The target is 50S ribosomal protein L14e from Candidatus Micrarchaeota.

Target sequence: MIVEVGRVCVKKYGRDAGSRAVITKVGNDGFVTIITSKRQKERKCNTRHLEFLNEKVDIGNKELLDKTLGISKKEHPEKEQKRKGKK

Starting antibody Fv, with heavy chain (HC) and light chain (LC) each numbered sequentially: VH: QVQLVQSGAEVKKPGASVKVSCKASGYIFPYALFHWVRQAPGQGLEWMGRILLSNGKAKYAPRLQDRVTMTRDTSTSTVYMELSSLRSEDTAVYYCASIGQGDEYWGQGTTVTVSS VL: DVVMTQSPLSLPVTLGQPASISCKSSQSLVDDDGFTYLNWFQQRPGQSPRRLIYQVSDRDPGVPDRFSGSGSGTDFTLKISRVEAEDVGVYYCLQDLDDPDLFGQGTRLEIK

Structure prediction before any mutation:
């Protein structure tokens, strides 16, 4: 497996299991930082919890990253977030 | 390398609104989360909310959700925080920050003074 | 309600002596991959906050090794092995497991 920034994976374990994931940072401790299609917040991850795919993405390219992760786009999502606390 | 530069100090009257900007320079991860944190004189840090730069999705602190709006402009790598219906207790230094796993950047702070 | 509680709130310390600051969370900060999302911040007088430690014990670049973090689950400690004059300031713990991010109340460290 190639542990590198931009490597596309599938998360195998935990809350985001089954989600496509991209490595955003490689740590010196044998762990990586990922973002998943379910959670666009950088989280630490054990590489044993990832299935590595034969695909790489430039994480500086938003359109490719969205496409790679399968994230639905919303032009004005702040309405959804602003109303969340009322319900 | 990455710098967060905030707009200048503001003096406002009660009932007005204020909009503070935070411009990022250098490389910014498209899914970076930008936080807004304020600090009233002599008090601790209060998390106000955060916004995802790439799609503008924001979450707000429950205490402020009815008065705060966060937006962004991806073409200029700038995030904004607007606080409406200002009160004297909103007098504070307002910080923007990008806080990640292994990296961290803070703006210089913007003093907002609300006085009658 | 998730609550981050620091103690003590005021910590006078003699130069060169150790200091210890406690932070407790009302909920576990461990995620389902086993990582713990507890951070420590320092704010020197008149300055923006600066992170010292993330993931309980990982020091940010440029942070002296006299600062160390420890703890598990809900109970965390920041230690300064030998306090120096430049360490004066307010120290905050922060959880960033899920939104909203939550700071402790702060611990003011002063030289007595």

All structures here were computed, and every change in binding is a model's prediction about the interface, not a measurement.

## Trial 1: LC position 35

The swap LC F35E, in CDR-L1, made the modelled interaction far weaker than in the starting design. The phenylalanine had rested against target F31, K44 and C45, where an aromatic ring can cover both nonpolar side chains and the hydrocarbon stem of a lysine. With glutamate, the complex could not be placed reliably. Putting a charge on this largely greasy patch probably cost more than any attraction to K44 could repay.

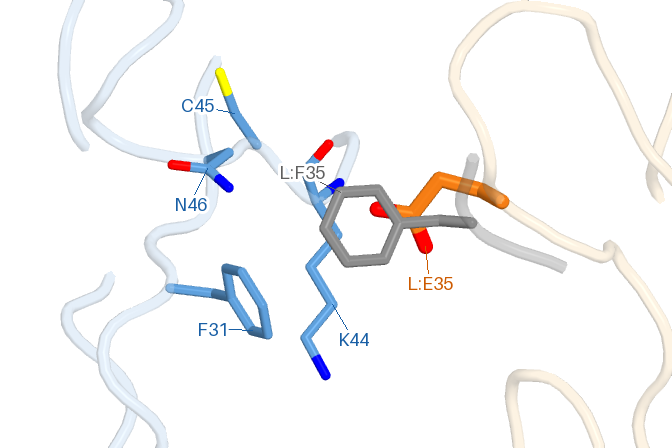
LC F35E laid onto the earlier pose near target F31, K44 and C45, with the old side chain gray, the new one orange and target residues blue. Each close-up shows one of several predicted models, with close polar atoms joined by dashes; the text goes by what most predictions agree on, which may be fewer bonds.

## Trial 2: LC position 33

With LC D33W, also in CDR-L1, the modelled interaction weakened sharply. The aspartate had formed a salt bridge with target K11 and a hydrogen bond to target H49. Tryptophan has no charge to offer the lysine and needs much more room, and no dependable pose emerged. The site appears to suit a small acidic group, though this swap could not separate lost charge from added bulk.

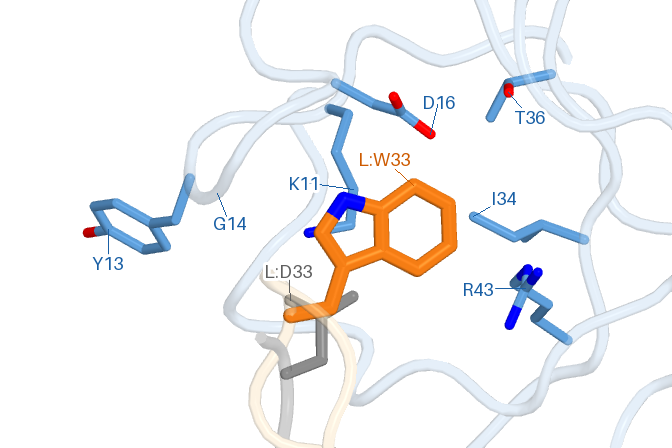
LC D33W, shown with target residues including K11, Y13, G14 and R43.

## Trial 3: HC position 31

HC Y31G, in CDR-H1, left the modelled interaction much weaker. The tyrosine had lain against target I35, Q40, L65 and I71 and hydrogen-bonded to target D66. The glycine variant had no trustworthy docking arrangement. Removing the ring presumably uncovered a broad, mostly hydrophobic surface, and glycine may also have loosened the loop.

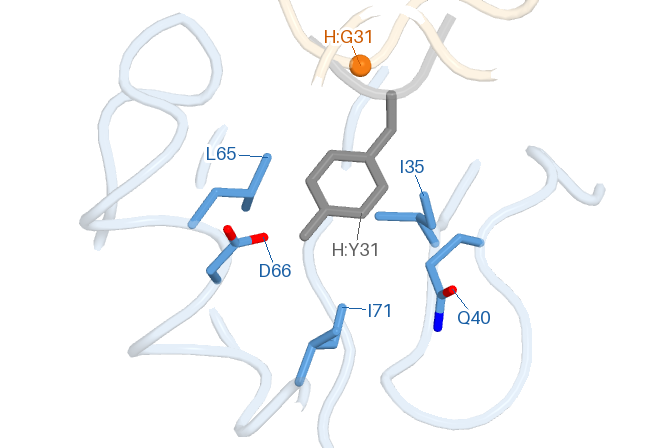
HC Y31G laid onto the earlier pose beside target I35, Q40, L65, D66 and I71.

## Trial 4: HC position 102

The modelled interaction grew stronger with HC G102Q, in CDR-H3. The glycine had only grazed target K25, and the glutamine made similarly faint contact with target T24. However, the binder shifted on the target, and the neighbouring HC Q101 came to rest against target E42. The benefit may therefore have been indirect, with a less flexible residue setting the loop in a more useful position. This variant became the working design.

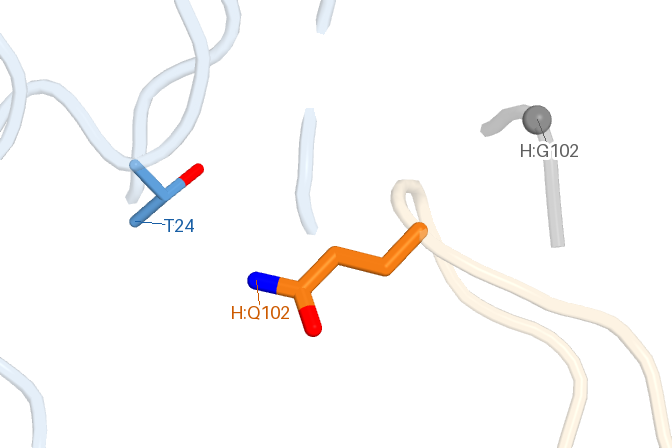
HC G102Q near target T24, with the old binder laid onto the new pose.

## Trial 5: HC position 55, LC positions 97 and 99

Combining HC N55Q in CDR-H2 with LC L97Y and LC D99S in CDR-L3 gave a weaker modelled interaction than the working design. HC N55 had brushed target K62, I71 and E75, whereas the longer glutamine settled against I71. The tyrosine at LC 97 kept the hydrogen bond to target R43, which uses the binder's backbone.

Serine at LC 99 lost the salt bridge to target K41, and as the pose moved, LC D98 also lost its salt bridge to target R15. Losing this charge pairing is a plausible cause, but no single swap could be blamed, and none was kept.

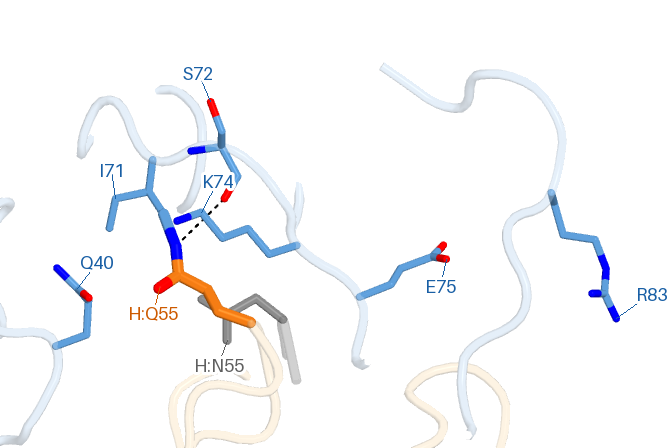
HC N55Q, shown with target residues including Q40, I71, S72 and E75.

## Trial 6: HC position 101, LC positions 35 and 99

HC Q101L in CDR-H3, LC F35D and LC D99E together weakened the modelled interaction severely. HC Q101 had leaned on target T33 and E42 and hydrogen-bonded to E42. LC F35 had covered target F31, K44 and C45, and LC D99 had paired with target K41. The variant yielded no credible pose in which to inspect their replacements.

Leucine removed a polar side chain beside a target acid, while glutamate at LC 99 kept the charge but lengthened its reach. Given trial 1, the acid at LC 35 was the leading suspect, although the other swaps may have contributed.

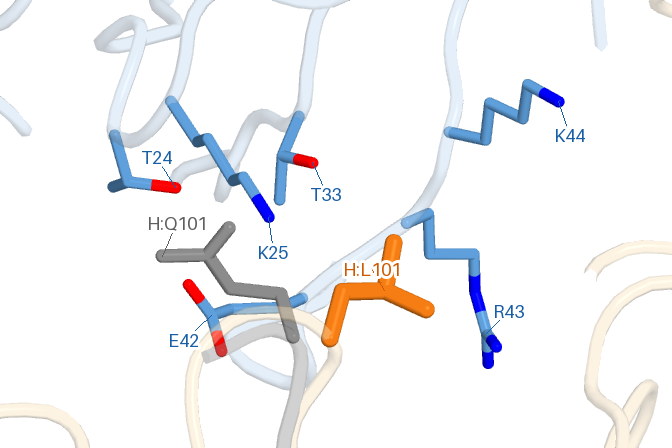
HC Q101L, shown with target residues including T24, K25, T33 and E42.

## Trial 7: HC position 58

HC A58Y, in CDR-H2, left the modelled interaction essentially unchanged. The alanine had made no consistent contact, and the tyrosine reached target Q81 in the highly charged tail of the chain. Touching such a polar and probably mobile segment may be worth little by itself. The working design kept its alanine.

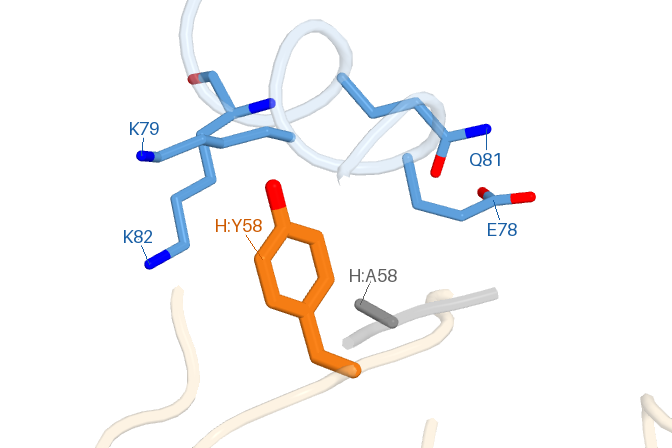
HC A58Y beside target E78, K79, Q81 and K82.

## Trial 8: HC position 55

A far weaker modelled interaction followed HC N55L. The asparagine had only skimmed target K62, I71 and E75, yet with leucine the binder no longer found a convincing position. Such light contacts do not explain so large a loss. Asparagine often supports tight turns, so its role may have been to shape CDR-H2.

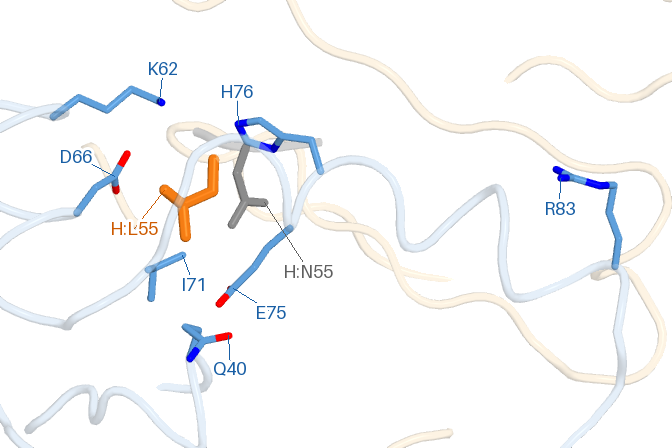
HC N55L, shown with target residues including K62, D66, I71 and E75.

## Trial 9: HC positions 52, 57 and 58

The CDR-H2 swaps HC L52K, HC K57I and HC A58Y together strengthened the modelled interaction. Leucine at HC 52 had simply rested on target Q40. Lysine kept that contact and added hydrogen bonds to the glutamine's side chain and backbone, both of which offer carbonyl oxygens to its amino group. At HC 57, a lysine that had scarcely reached target E75 gave way to an isoleucine lying against Q40. The new HC Y58 met target K79, where alanine had had no lasting partner.

The pose also moved. HC Y31 left target Q40 and gained a hydrogen bond to the backbone of target D66, while HC R50 came close to the like-charged target K41. Since HC A58Y alone had been neutral, the closer fit around Q40 is a reasonable explanation, but the credit belongs to the combination. All three swaps entered the working design.

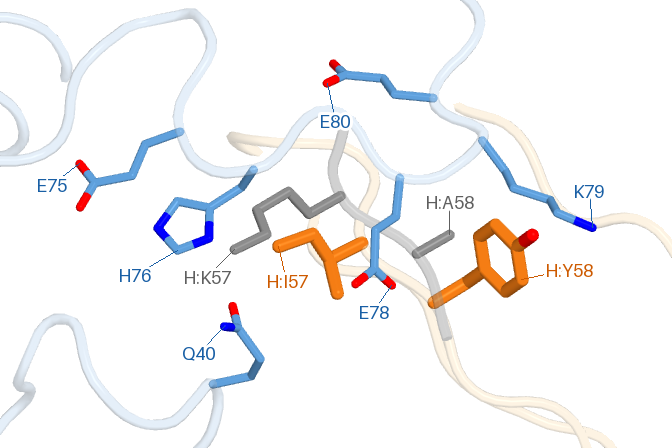
HC A58Y and HC K57I, shown with target residues including Q40, E75, E78 and K79.

## Trial 10: HC position 29

With HC F29H, in CDR-H1, the modelled interaction became stronger. The phenylalanine had sat against target T24 and I59, while the more polar histidine held no regular contact. In the shifted pose, HC P30 took up I59, and HC Y31 moved onto target T24 and E42, giving up its hydrogen bonds to target D66 and its contact with target L69.

Withdrawing the phenylalanine seems to have let its neighbours seat better. It also suggests that the value of HC Y31 lay more in its ring than in bonding to D66. The swap was carried forward.

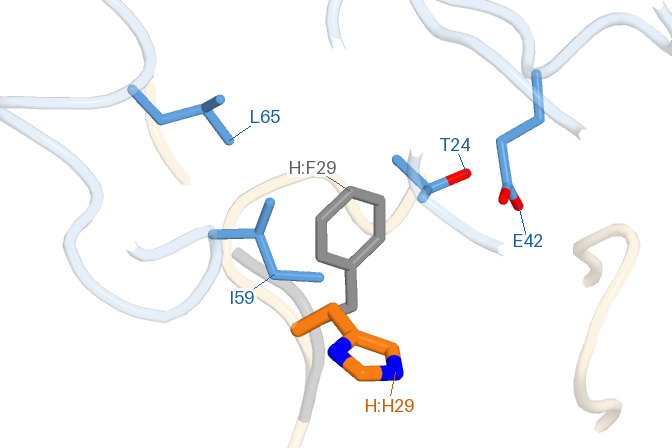
HC F29H near target T24, E42, I59 and L65.

## Trial 11: LC position 58

LC D58T, in CDR-L2, made no appreciable difference to the modelled interaction. The aspartate's salt bridge with target K44 disappeared, and threonine found no stable partner. Elsewhere, framework residue HC R72 was no longer close to the like-charged target K73. The bridge may have been exposed enough to contribute little, or the two changes may have offset each other. The working design retained aspartate.

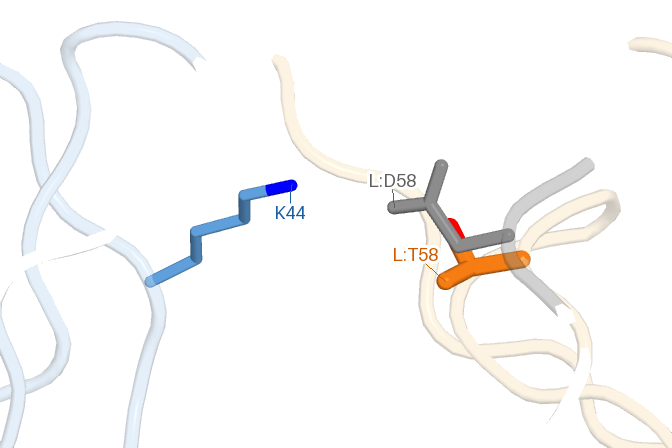
LC D58T beside target K44.

## Trial 12: LC position 96

The modelled interaction held about level with LC D96E, in CDR-L3. Glutamate preserved the hydrogen bonds from the binder's backbone to target K41 and R43, but lost the aspartate's salt bridge with R43. LC L97 also lost its backbone hydrogen bond to R43, and HC R72 again moved away from target K73. The surviving backbone bonds may have mattered more here than the exact reach of the acid. The swap was not adopted.

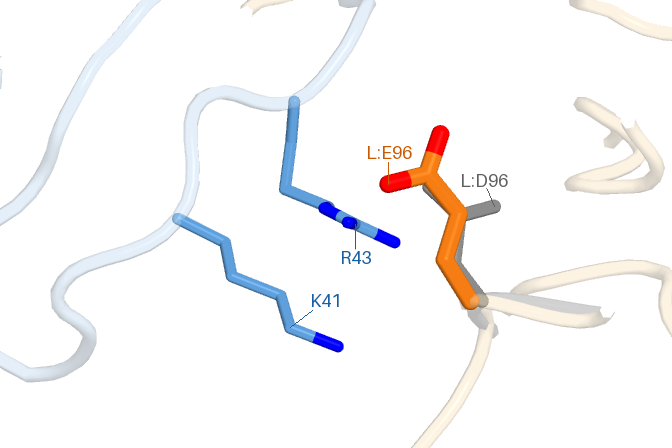
LC D96E beside target K41 and R43.

## Trial 13: LC position 35

On its own, LC F35D made the modelled interaction much weaker. The ring's contacts with target F31, K44 and C45 gave way to a complex too uncertain to interpret. Both acids had now caused large losses as single swaps, supporting the inference that this patch needs nonpolar cover. This swap could also have been enough to account for trial 6, although that trial used an earlier working design.

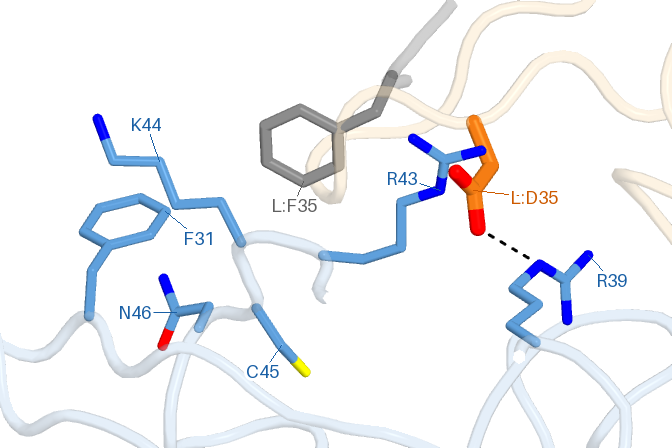
LC F35D, shown with target residues including F31, R43, K44 and C45.

## Trial 14: HC position 55

HC N55E produced a steep drop in the strength of the modelled interaction. In the working design, the asparagine had lightly touched target Q40, D66, I71 and K73. Glutamate lay against target K62 and formed a salt bridge with it, but also approached the negatively charged D66.

The binder shifted, and HC Y31 lost its contacts with target T24, E42 and I59. HC Y31 regained a hydrogen bond to D66, HC H29 reached I59, and HC D103 paired with target K25, but these gains evidently did not compensate. Repulsion may have contributed, yet it cannot explain the loss with leucine. A need for asparagine's compact shape or turn geometry would fit every variant tried here.

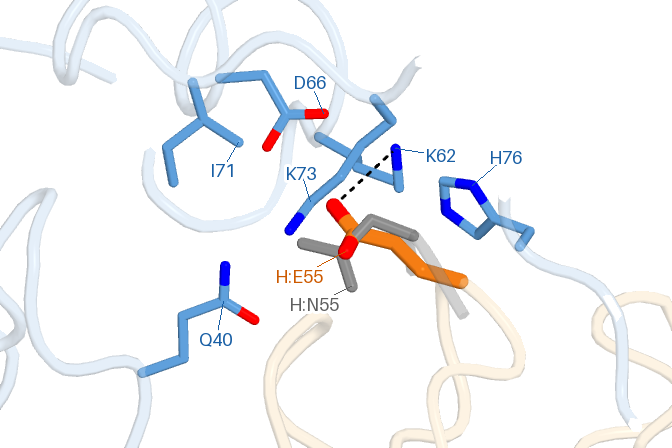
HC N55E, shown with target residues including K62, D66, I71 and K73.

## Trial 15: HC position 57, LC positions 37 and 96

After HC I57M in CDR-H2, LC Y37E in CDR-L1 and LC D96G in CDR-L3, the modelled interaction was far weaker. HC I57 had rested on target Q40. LC Y37 had lain along target R43 and hydrogen-bonded to the backbone of target K44. LC D96 had bonded through its backbone to target K41 and R43 and formed a salt bridge with R43.

No reliable pose remained. Losing the tyrosine's ring and hydroxyl while making CDR-L3 more flexible could have undone the hold around R43, but the swaps were not tested separately. None was retained.

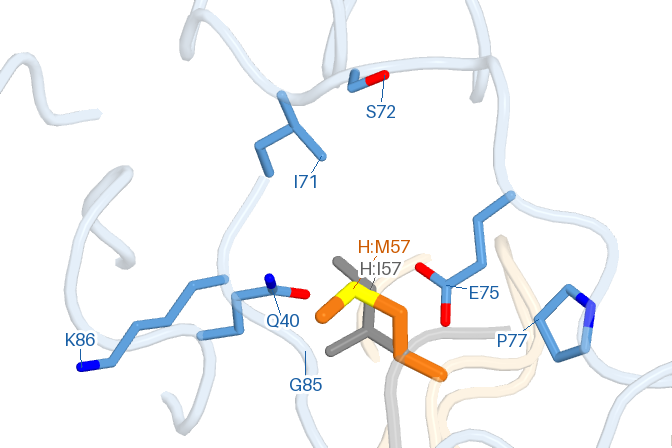
HC I57M, shown with target residues including Q40, I71, E75 and P77.

## What this target wants

The best design overall was the one from trial 10, carrying HC F29H, L52K, K57I, A58Y and G102Q with an unchanged LC. Its modelled interaction was far stronger than that of the starting design, and its interface was predicted with confidence.

Final sequence: VH: QVQLVQSGAEVKKPGASVKVSCKASGYIHPYALFHWVRQAPGQGLEWMGRIKLSNGIYKYAPRLQDRVTMTRDTSTSTVYMELSSLRSEDTAVYYCASIGQQDEYWGQGTTVTVSS VL: DVVMTQSPLSLPVTLGQPASISCKSSQSLVDDDGFTYLNWFQQRPGQSPRRLIYQVSDRDPGVPDRFSGSGSGTDFTLKISRVEAEDVGVYYCLQDLDDPDLFGQGTRLEIK

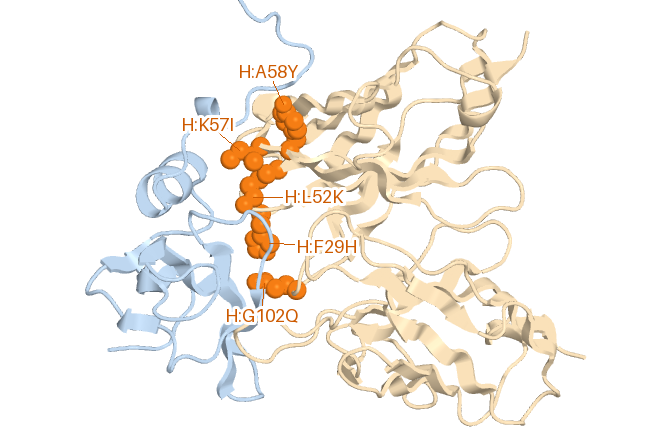
The whole final complex, with the target pale blue, the binder pale orange and side chains that differ from the start as orange spheres.

The predictions favor aromatic cover at LC F35, over target F31, K44 and C45, and at HC Y31, over target T24, I35, E42, I59 and L65. They also favor a small acid at LC D33, facing target K11 and H49, and asparagine at HC 55. Single swaps at each of these positions caused large predicted losses.

The target stretch from Q40 to K44 was central to the modelled interface. HC K52 supplied hydrogen bonds to Q40 with HC I57 alongside, HC Q101 met E42, and LC Y37 and the CDR-L3 backbone held R43. Acids at LC 99 and 101 paired with target K41, and LC D98 paired with target R15. These features look worth preserving, though none was isolated by a single swap. Histidine at HC 29 and glutamine at HC 102 were each favored, apparently for how they positioned their neighbours, while LC 58 tolerated threonine and LC 96 glutamate.

The predictions argue against an acid at LC 35, a bulky neutral residue at LC 33, glycine at HC 31, and leucine or glutamate at HC 55. Although the target is rich in lysine and arginine, the models favor keeping acids at their established pairings and keeping the aromatic contacts intact over adding more negative charge.